# Reading an antibody interface on PurS, one mutation at a time

The target is phosphoribosylformylglycinamidine synthase subunit PurS from unclassified Synechococcus, and the binder is an antibody Fv with a heavy and a light chain.

Target sequence: MPRFHARVLVSLRPSVLDPAGEATRAASSRLGVEGVNRLRIGKAVELEIEAADADTARSRVELLSDRLLANPVIENWEMELSEIPANGTGQSA

Starting binder, the first template: VH: EVQLQQSGPELVKPGASVKMSCKASGYIFGSYSLHWVKQKPGQGLEWIGYIDPLSGKIKYNEKFKGKATLTSDKSSSTAYMELSSLASEDSAVYYCARFRKARGFLYWGQGTLVTVSA VL: NIMMTQSPSSLAVSAGEKVTMSCKSSQSLYSSDWKSDALAWYQQKPGQSPKLLIYWGSERYSGVPDRFTGSGSGTDFTLTISSVQAEDLAVYYCHQSLDGWTFGGGTKLEIK

Predicted starting complex, target first:
């Protein structure tokens, strides 16, 4: 069965306050890093999934993202998907 | 921010072909399929097909098989649609749109107007 | 092939009135994986690209005014605009994505 790697990037909606992001922005200024006008913190979730095809993999990762990985009230998510190459083992031809 | 930028309007003669583009930005191009939708002036939306840039899979509405040819170029993050043997019924606005099972067609291009004029 | 039928094809109402439009599918749109109906509503104003209003039968997309309500299930769906505004002048399309991708024929809303 084909294998896929997914990376789901979860971030707060722009209108939602991010106190950790603002605290980090303020700390960056004290470190001497100038010009950081806005800083937002999110998460990246890496996963591997077996599915019959890419369409199935997408649907399942989207379901997982929308129902478990993100809180849809306050967060957005975006998915990156790639196919993990099969090893050259098994029944060719 | 996800954006789909389509090529400009086309004025073409009957029997010719036209190839239009849809350039994606703000996401990894292969992560989602891109769909194409036709709209004749004053008429409804009609699904043409999609291309999956990751797998290379293409699916057409039966009505558009032989009329539309979908391709993509991952290096430029661009999807293409070619319409062949143009006739007056092919005069329409053509949209590209990104589909997500979770949210449907949230992102649309601005449309490409094709006018077939004798 | 899932067929989508919208009615009426057009209607005209005064601002402030309630509008109801229908979308019917030839088979159930329920997805067991998503535990909801794969039905969306789009608004298309003159000269613009379509915009998502409602997804998964009844979920209002972010920024869509509360006056827009999606309801129904299975094969029968309704879009309701509780108090129509002048800016609601548009064609409204339903769309199914359970098996394939099919738009309804549209309902044109005019404001008197």
């Amino acid at each position: 069965m084909p294998r896929f790697h997914a990376r789901v990037l979860v971030s707060l909606r722009p209108s939602v306050l991010d106190p950790a992001g603002e605290a980090t922005r303020a700390a960056s200024s004290r470190l001497g890093v100038e010009g950081v006008n806005r800083l937002r913190i999110g998460k990246a979730v890496e996963l591997e999934i077996e599915a019959a095809d890419a369409d199935t993999a997408r649907s399942r990762v989207e379901l997982l993202s929308d129902r478990l990985l993100a809180n849809p009230v306050i967060e957005n998510w975006e998915m990156e998907l790639s196919e993990i190459p099969a090893n050259g083992t098994g029944q060719s031809a | 921010e996800v954006q789909l930028q389509q090529s400009g309007p086309e004025l073409v003669k009957p029997g010719a072909s036209v190839k239009m583009s849809c350039k994606a930005s703000g996401y990894i191009f292969g992560s989602y399929s891109l769909h194409w939708v036709k709209q004749k002036p004053g008429q409804g939306l009609e699904w043409i097909g999609y291309i999956d840039p990751l797998s290379g899979k293409i699916k057409y509405n039966e009505k558009f098989k032989g009329k539309a040819t979908l391709t993509s170029d991952k290096s430029s993050s661009t999807a293409y649609m070619e319409l062949s043997s143009l006739a007056s019924e092919d005069s329409a606005v053509y949209y590209c749109a990104r589909f997500r099972k979770a949210r449907g067609f949230l992102y649309w291009g601005q449309g490409t107007l094709v006018t077939v004029s004798a | 092939n899932i067929m989508m039928t919208q009615s009426p094809s057009s209607l005209a109402v005064s601002a402030g009135e309630k509008v109801t439009m229908s979308c019917k599918s030839s088979q159930s749109l329920y997805s067991s994986d998503w535990k909801s109906d794969a039905l969306a509503w789009y608004q298309q104003k003159p000269g613009q690209s379509p915009k998502l209003l409602i997804y998964w039968g009844s979920e209002r997309y972010s920024g869509v005014p509360d006056r827009f309500t999606g309801s129904g299930s299975g094969t029968d769906f309704t879009l309701t605009i509780s108090s129509v505004q002048a800016e609601d002048l548009a064609v409204y399309y339903c769309h199914q994505s359970l098996d394939g991708w099919t738009f309804g024929g549209g309902t044109k809303l005019e404001i008197k």

Every structure and every outcome below is computed, read from predicted models of the binding interface and not measured at the bench. Residues are numbered sequentially along each chain, not by an antibody scheme.

## 1. Heavy S to T at position 33

Would changing S to T at heavy position 33 hurt how this binder sticks to the target?

Result: No, it is predicted to help. Heavy S33, in CDR-H1, sits loosely near the target's D55 and R58; T33 stays near R58 only. That small shift does not explain the gain. Threonine's extra methyl group may fill a little space, but this is a guess. T33 joins the template.

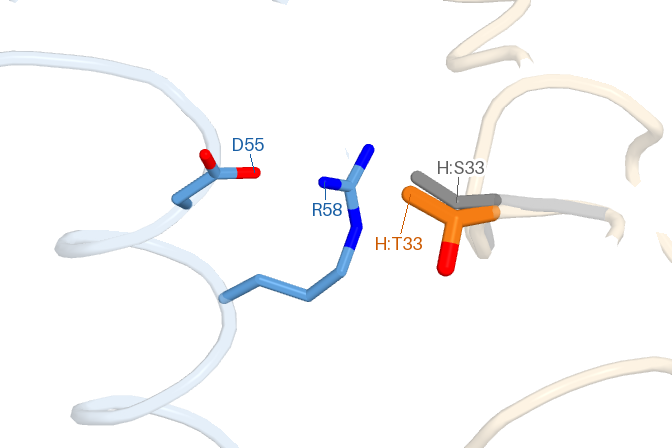
Heavy S to T at position 33 near the target's D55 and R58, with the old side chain in gray, the new one in orange and the target's residues in blue. These views use one predicted model apiece and draw its polar contacts as dashes; the text goes by what most predictions agree on, which may be fewer bonds.

## 2. Heavy T to P at position 33, light A to S at position 38

Are T to P at heavy position 33 and A to S at light position 38 tolerated together without loss of affinity?

Result: Yes, tolerated, with predicted affinity about unchanged. Heavy P33 rests against the target's R58, which T33 only approaches. Light position 38, in CDR-L1, has no lasting contact with the target as alanine or as serine. The closer contact at position 33 apparently adds little. The template keeps T33 and A38.

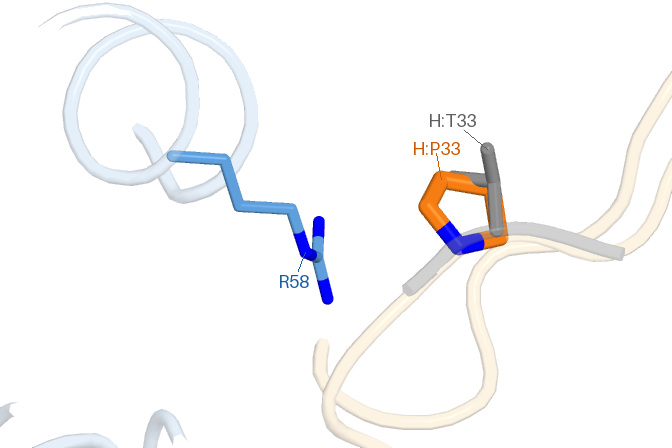
Heavy T to P at position 33, beside the target's R58.

## 3. Heavy K to Y at position 101, light W to L at position 34

Do K to Y at heavy position 101 and W to L at light position 34 leave the binder holding the target better or worse than the template?

Result: Worse, by prediction. Heavy Y101, in CDR-H3, keeps its backbone hydrogen bond to the target's E62 and gains contact with S59. Light W34, in CDR-L1, covers E62 and L63; L34 loses both contacts and keeps only the backbone bond to R67. Neighboring heavy A102 also loses its backbone bond to E62 and its contact with W77. Leucine is smaller than tryptophan and probably covers less surface, though the pair cannot be separated. The template is unchanged.

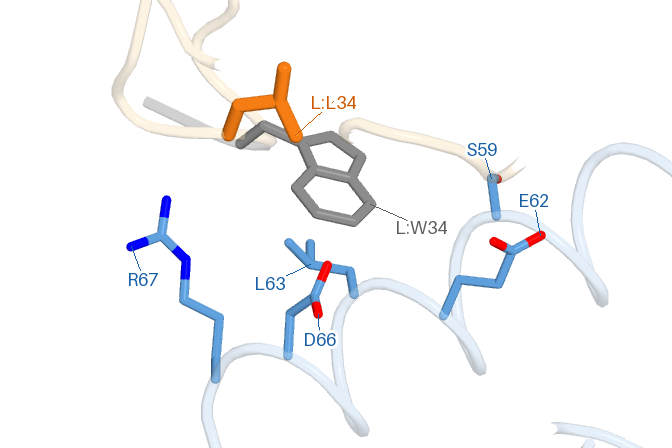
Light W to L at position 34, with the target's S59, E62, L63, D66 and R67.

## 4. Light D to E at position 33

How would you characterize the impact of D to E at light position 33 on the bound state?

Result: The bound state is predicted to be essentially unaltered. Light D33, in CDR-L1, lies at the margin, just within reach of the target's L63. The longer E33 also comes near S59 and R60, but only loosely. The charge is the same and no firm contact forms, which fits the flat result. D33 stays.

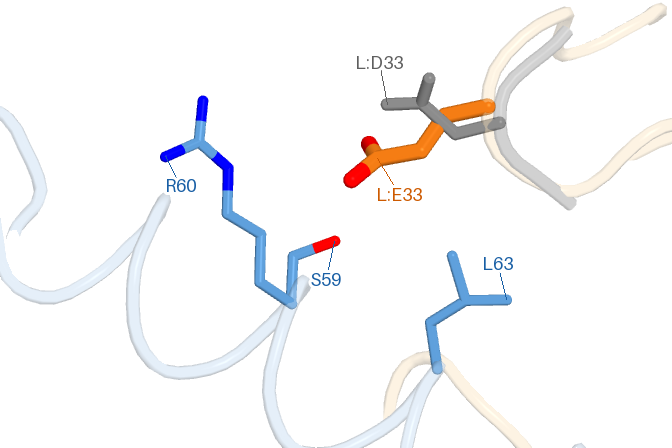
Light D to E at position 33, near the target's S59, R60 and L63.

## 5. Heavy G to Y at position 30, heavy R to L at position 98

Do G to Y at position 30 and R to L at position 98, both heavy, weaken or strengthen the binder's grip on the target?

Result: They weaken it greatly, by prediction. Position 30, in CDR-H1, keeps its backbone hydrogen bond to the target's R58. R98, in CDR-H3, forms a salt bridge with E78, and L98 makes no lasting contact. Nearby, heavy I28 and S31 come away from E80, and the S31 side chain loses its bond to the backbone of L81 while touching M79 instead. Uncharged leucine cannot replace the salt bridge, a likely part of the loss, but the bulky Y30 may share the blame. Neither mutation is kept.

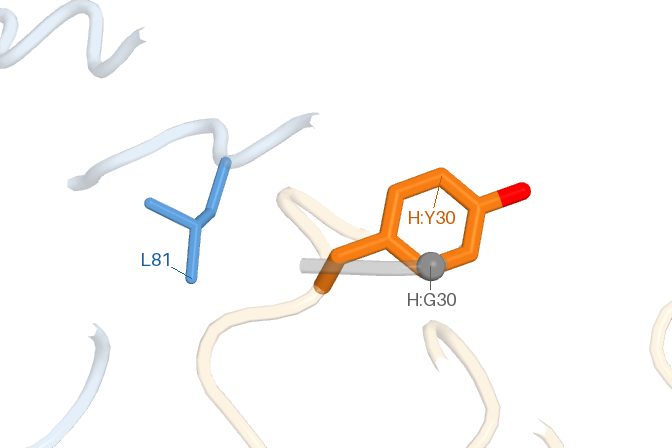
Heavy G to Y at position 30, with the target's L81.

## 6. Heavy I to V at position 28, heavy K to Y at position 101

Would I to V at position 28 and K to Y at position 101, both heavy, hurt how the binder sticks to the target?

Result: No, the pair is predicted to help. V28, in CDR-H1, touches the target's E80 just as I28 does. K101 offers only its backbone bond to E62; Y101 keeps that bond and lies against R58, S59 and E62. Light W34 also gains a hydrogen bond to S59. The broad aromatic ring probably covers more of the surface, although the pair does not isolate its effect. V28 and Y101 both enter the template.

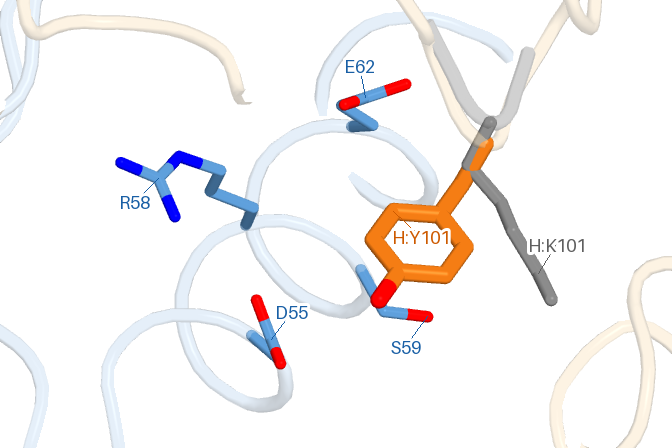
Heavy K to Y at position 101, with the target's D55, R58, S59 and E62.

## 7. Heavy R to G at position 98, heavy Y to H at position 101

Are R to G at position 98 and Y to H at position 101, both heavy, tolerated without loss of affinity?

Result: No, a large loss is predicted. H101 keeps all of Y101's contacts and adds a hydrogen bond to the target's D55. G98, however, has no side chain to pair with E78. Heavy Y32 also loses its hydrogen bond to E78, and S31 loses its contacts with E80 and the L81 backbone. A new salt bridge from light D33 to R60 does not make up for this. The missing charge at position 98 is the likelier cause, not a proven one. The template stands.

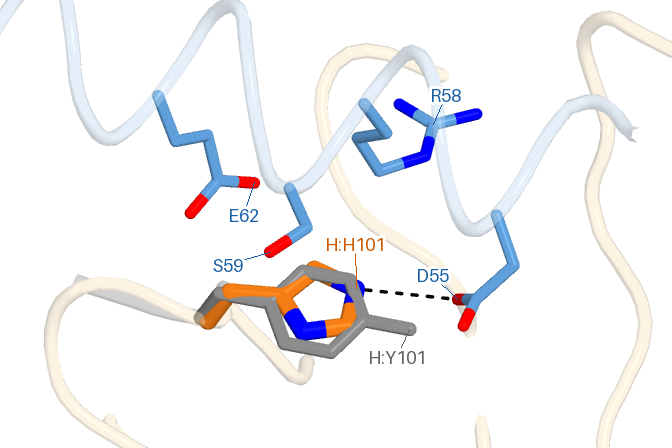
Heavy Y to H at position 101, with the target's D55, R58, S59 and E62.

## 8. Heavy Y to R at position 32, heavy Y to R at position 101

Do Y to R at position 32 and Y to R at position 101, both heavy, leave the binder holding the target better or worse than the template?

Result: Far worse, by prediction. Y32, in CDR-H1, bonds to the target's E78 and to the backbone of M79, and rests on M79. R32 keeps only the M79 contact and gains a salt bridge with E62. R101 keeps its backbone bond to E62 but touches only S59, having left R58 and the E62 side. Like charges repel, so an arginine at 101 may suit R58 poorly. The two changes cannot be told apart, and neither is kept.

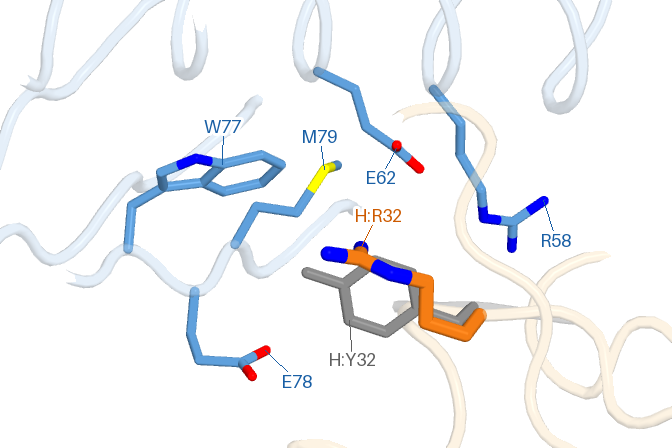
Heavy Y to R at position 32, with the target's R58, E62, W77, E78 and M79.

## 9. Heavy G to A at position 30

How would you characterize the impact of G to A at heavy position 30 on the bound state?

Result: The bound state is predicted to be about unaltered. The contact here is a backbone hydrogen bond to the target's R58, and A30 keeps it. Heavy L54, in CDR-H2, also picks up contact with F4. A methyl group is small, so it probably fits without disturbing the loop. G30 remains in the template.

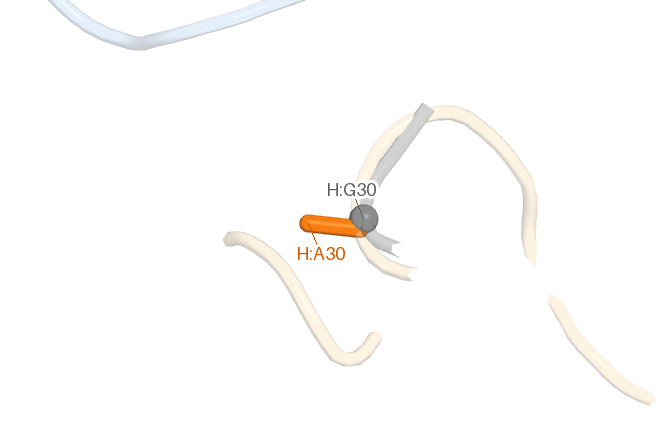
Heavy G to A at position 30, where no target residue is close enough to be drawn.

## 10. Heavy V to T at position 28

Does V to T at heavy position 28 weaken or strengthen the binder's grip on the target?

Result: Neither; the predicted grip is essentially unchanged. V28 rests against the target's E80, and T28 does the same while adding a hydrogen bond to it. Threonine is close to valine in size, and the bond perhaps only repays the cost of taking a polar group out of water. V28 stays.

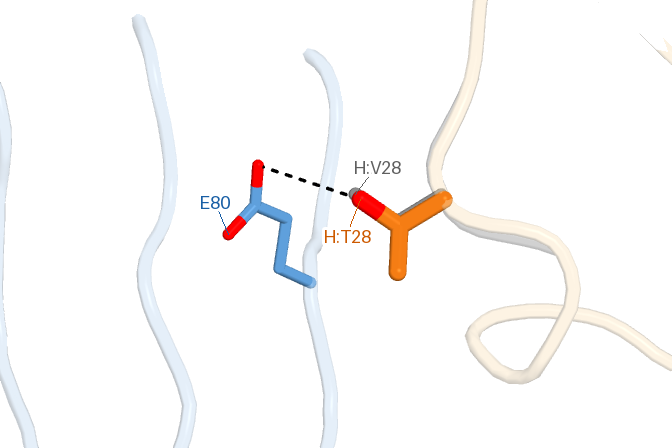
Heavy V to T at position 28, beside the target's E80.

## 11. Heavy V to I at position 28, light W to Y at position 34

Would V to I at heavy position 28 and W to Y at light position 34 hurt how the binder sticks to the target?

Result: Yes, the pair is predicted to hurt badly. Heavy I28 touches the target's E80 as V28 does. Light W34 bonds to S59 and covers E62 and L63; Y34 reaches the S59 backbone and L63 but leaves E62. The backbone bond to R67 survives, and light S36 gains a bond to R67. Tyrosine's smaller ring may cover too little here, though the companion change leaves some doubt. The template is unchanged.

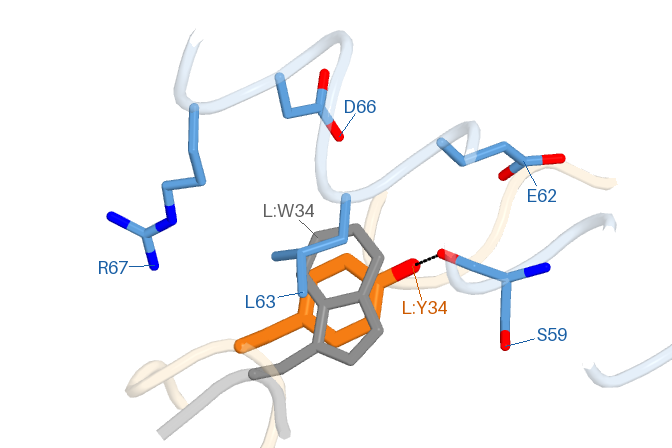
Light W to Y at position 34, with the target's S59, E62, L63, D66 and R67.

## 12. Heavy D to E at position 52, heavy Y to T at position 101

Are D to E at position 52 and Y to T at position 101, both heavy, tolerated without loss of affinity?

Result: No, some affinity is predicted to be lost. E52, in CDR-H2, keeps D52's salt bridge with the target's R58 and no longer crowds the like-charged D55. T101 keeps the backbone bond to E62 but touches only S59. Elsewhere, heavy K59 and light D33 gain salt bridges to D55 and R60, while G30 loses its backbone bond to R58 and L54 comes away from L81 and S82. Threonine lacks the aromatic ring, a plausible but unisolated reason. D52 and Y101 stay.

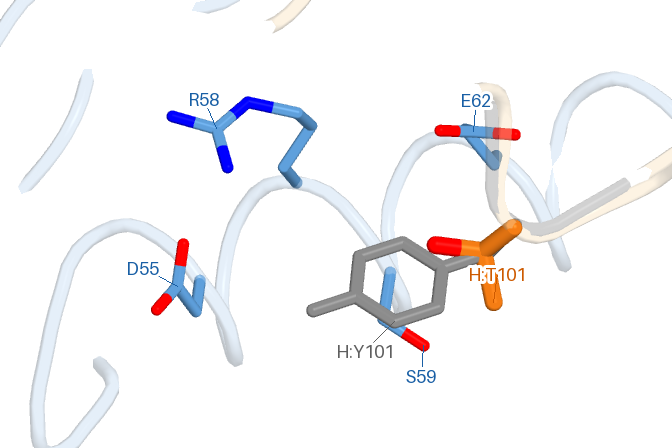
Heavy Y to T at position 101, with the target's D55, R58, S59 and E62.

## 13. Heavy R to S at position 100

Does R to S at heavy position 100 leave the binder holding the target better or worse than the template?

Result: Better, by prediction, although the contacts do not show why. R100, in CDR-H3, lies against the target's E62 and W77, bonds to the W77 backbone and forms a salt bridge with E78. S100 merely comes near E62. Heavy Y32 also loses its bond to E78, and A102 its contact with D66. Perhaps holding a long, flexible, charged side chain in place costs more than it returns. S100 joins the template.

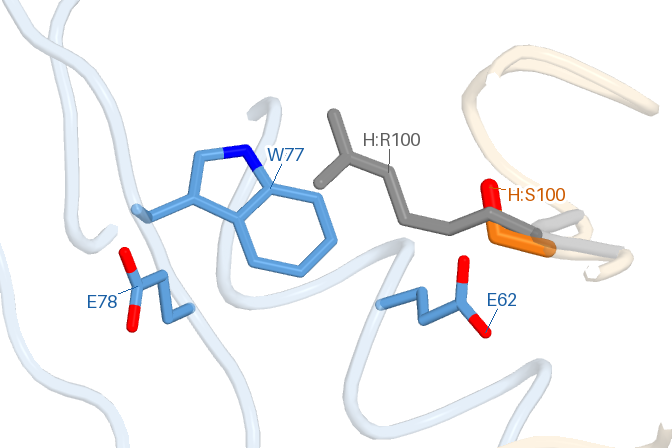
Heavy R to S at position 100, with the target's E62, W77 and E78.

## 14. Heavy D to Y at position 52, heavy A to D at position 102

How would you characterize the impact of D to Y at position 52 and A to D at position 102, both heavy, on the bound state?

Result: The bound state is predicted to be strongly destabilized. The model no longer places this variant reliably, so its new contacts cannot be read. In the template, D52 pairs with the target's R58, while A102, in CDR-H3, bonds through its backbone to E62 and touches W77. An aspartate at 102 would bring negative charge toward E62 and D66, a likely source of repulsion, but Y52 could matter as much. Both are dropped.

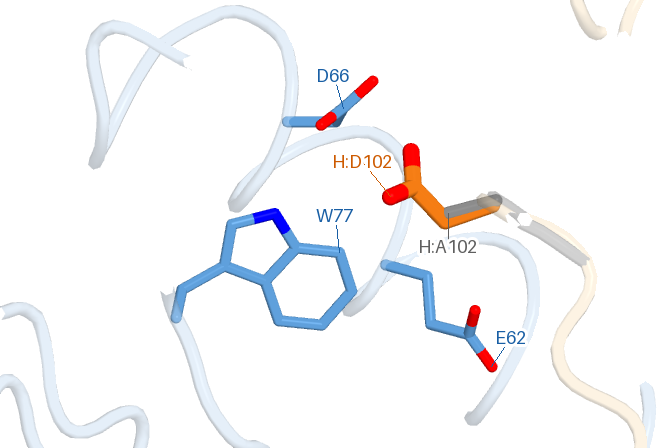
Heavy A to D at position 102, laid onto the earlier design's pose, with the target's E62, D66 and W77.

## 15. Heavy L to V at position 106

Does L to V at heavy position 106 weaken or strengthen the binder's grip on the target?

Result: Neither; the predicted grip is about the same. Position 106 lies in CDR-H3 but has no lasting contact with the target as leucine or as valine. Swapping one greasy side chain for a slightly smaller one probably leaves the loop's shape alone. L106 stays.

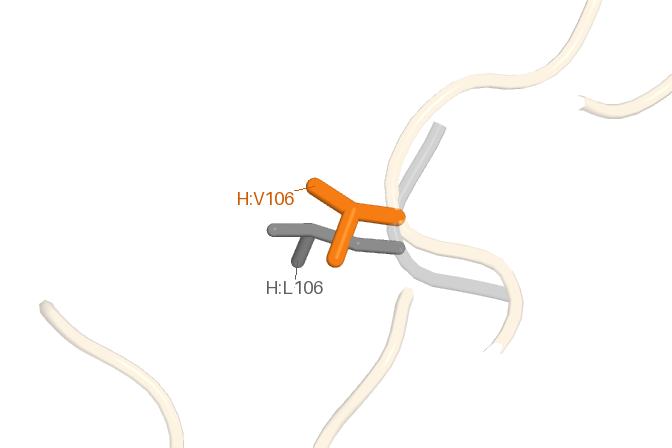
Heavy L to V at position 106, where no target residue is close enough to be drawn.

## 16. Light D to E at position 33

Would D to E at light position 33, now on the newer template, hurt how the binder sticks to the target?

Result: No, there is likely no real effect. D33 only comes near the target's L63, whereas E33 now forms a hydrogen bond to S59. One polar bond at the margin may gain little over the water it replaces. D33 stays.

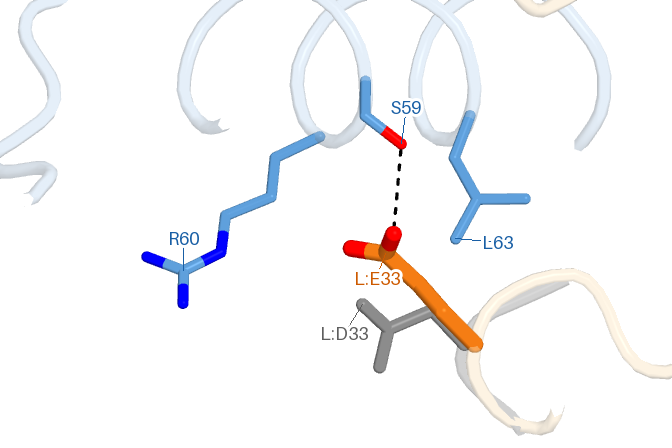
Light D to E at position 33 on the newer template, near the target's S59, R60 and L63.

## 17. Heavy Y to D at position 32

Is Y to D at heavy position 32 tolerated without loss of affinity?

Result: No, a large loss is predicted, and this mutation stands alone. Y32 rests on the target's M79 and bonds to its backbone. D32 loses both contacts and sits near E62 and E78. Heavy S31 also leaves E80, and L54 leaves S82. Negative charge facing negative charge is the likely reason. Y32 stays.

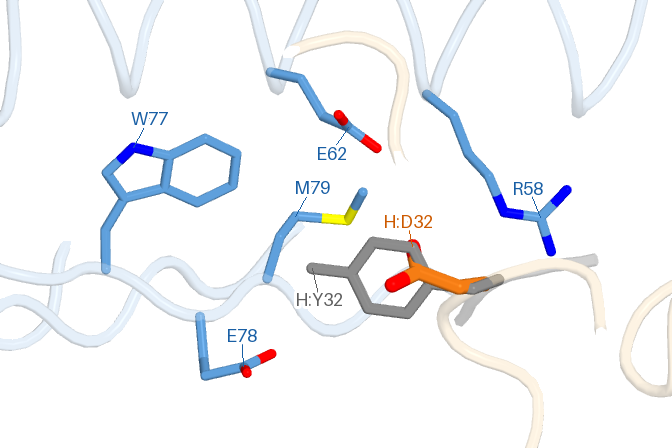
Heavy Y to D at position 32, with the target's R58, E62, W77, E78 and M79.

## 18. Heavy V to I at position 28, light W to Y at position 34

Do V to I at heavy position 28 and W to Y at light position 34, retried on the newer template, leave the binder holding the target better or worse?

Result: Worse, by prediction. I28 again keeps the contact with the target's E80. Light Y34 bonds to the backbones of S59 and L63, rests on L63 and keeps its own backbone bond to R67, but E62 is again uncovered by this side chain. Heavy A102 moves onto E62 without rescuing the variant. The smaller ring remains the likelier cause. The template is unchanged.

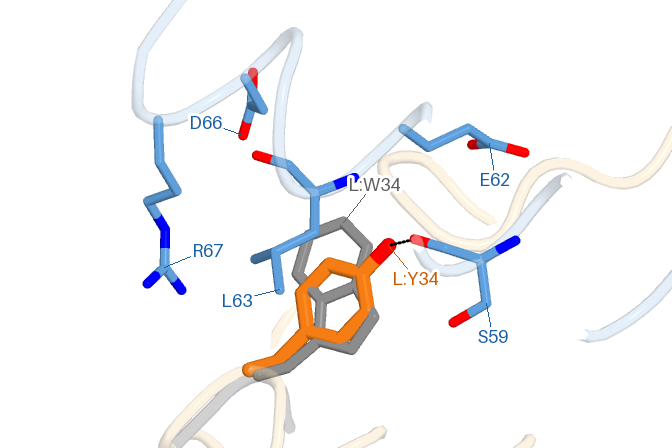
Light W to Y at position 34 on the newer template, with the target's S59, E62, L63, D66 and R67.

## The best design

The best design is the template after variant 13. It carries V28, T33, S100 and Y101 in the heavy chain, with the light chain as it began, and is predicted to bind far better than the start.

Final binder: VH: EVQLQQSGPELVKPGASVKMSCKASGYVFGSYTLHWVKQKPGQGLEWIGYIDPLSGKIKYNEKFKGKATLTSDKSSSTAYMELSSLASEDSAVYYCARFSYARGFLYWGQGTLVTVSA VL: NIMMTQSPSSLAVSAGEKVTMSCKSSQSLYSSDWKSDALAWYQQKPGQSPKLLIYWGSERYSGVPDRFTGSGSGTDFTLTISSVQAEDLAVYYCHQSLDGWTFGGGTKLEIK

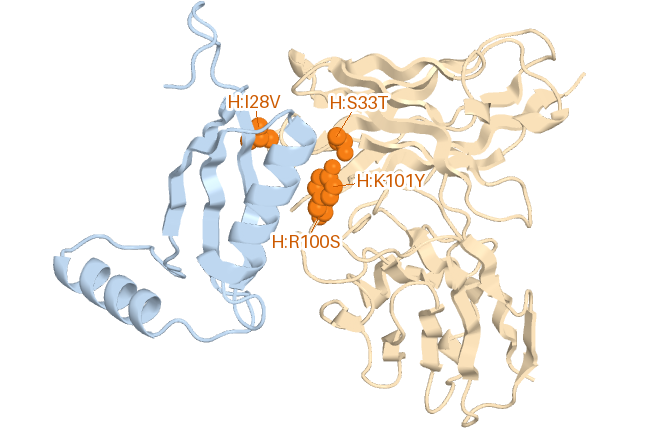
The whole final complex, with the target in pale blue, the binder in pale orange and the side chains that differ from the start as orange spheres.

## What this target wants from a binder

The predictions favor aromatic side chains at three places. Heavy 32 wants tyrosine, resting on the target's M79: aspartate alone is very costly there, and arginine fails in a pair. Light 34 wants tryptophan, spanning S59, E62 and L63; leucine and tyrosine lose ground, though always with a companion change. Heavy 101 seems to want tyrosine over R58, S59 and E62, but every test there was also paired.

Charge needs care. The target's E62, D66, E78 and E80 make much of the site acidic, so added negative charge near heavy 32 or 102 is best avoided. Heavy D52 suits R58, and both variants that replace it do worse, again in pairs. Losing heavy R98 goes with large losses in two pairs, both tried before S100 arrived; its salt bridge with E78 is not among the final design's main contacts. Yet R to S at position 100 helps, so a charged contact is not always worth keeping.

Small side chains serve elsewhere. Heavy 33 favors threonine over serine, heavy 30 accepts alanine as well as glycine, and heavy 28 accepts threonine as well as valine. Light 33 and heavy 106 tolerate conservative swaps, so they offer little to gain from such changes.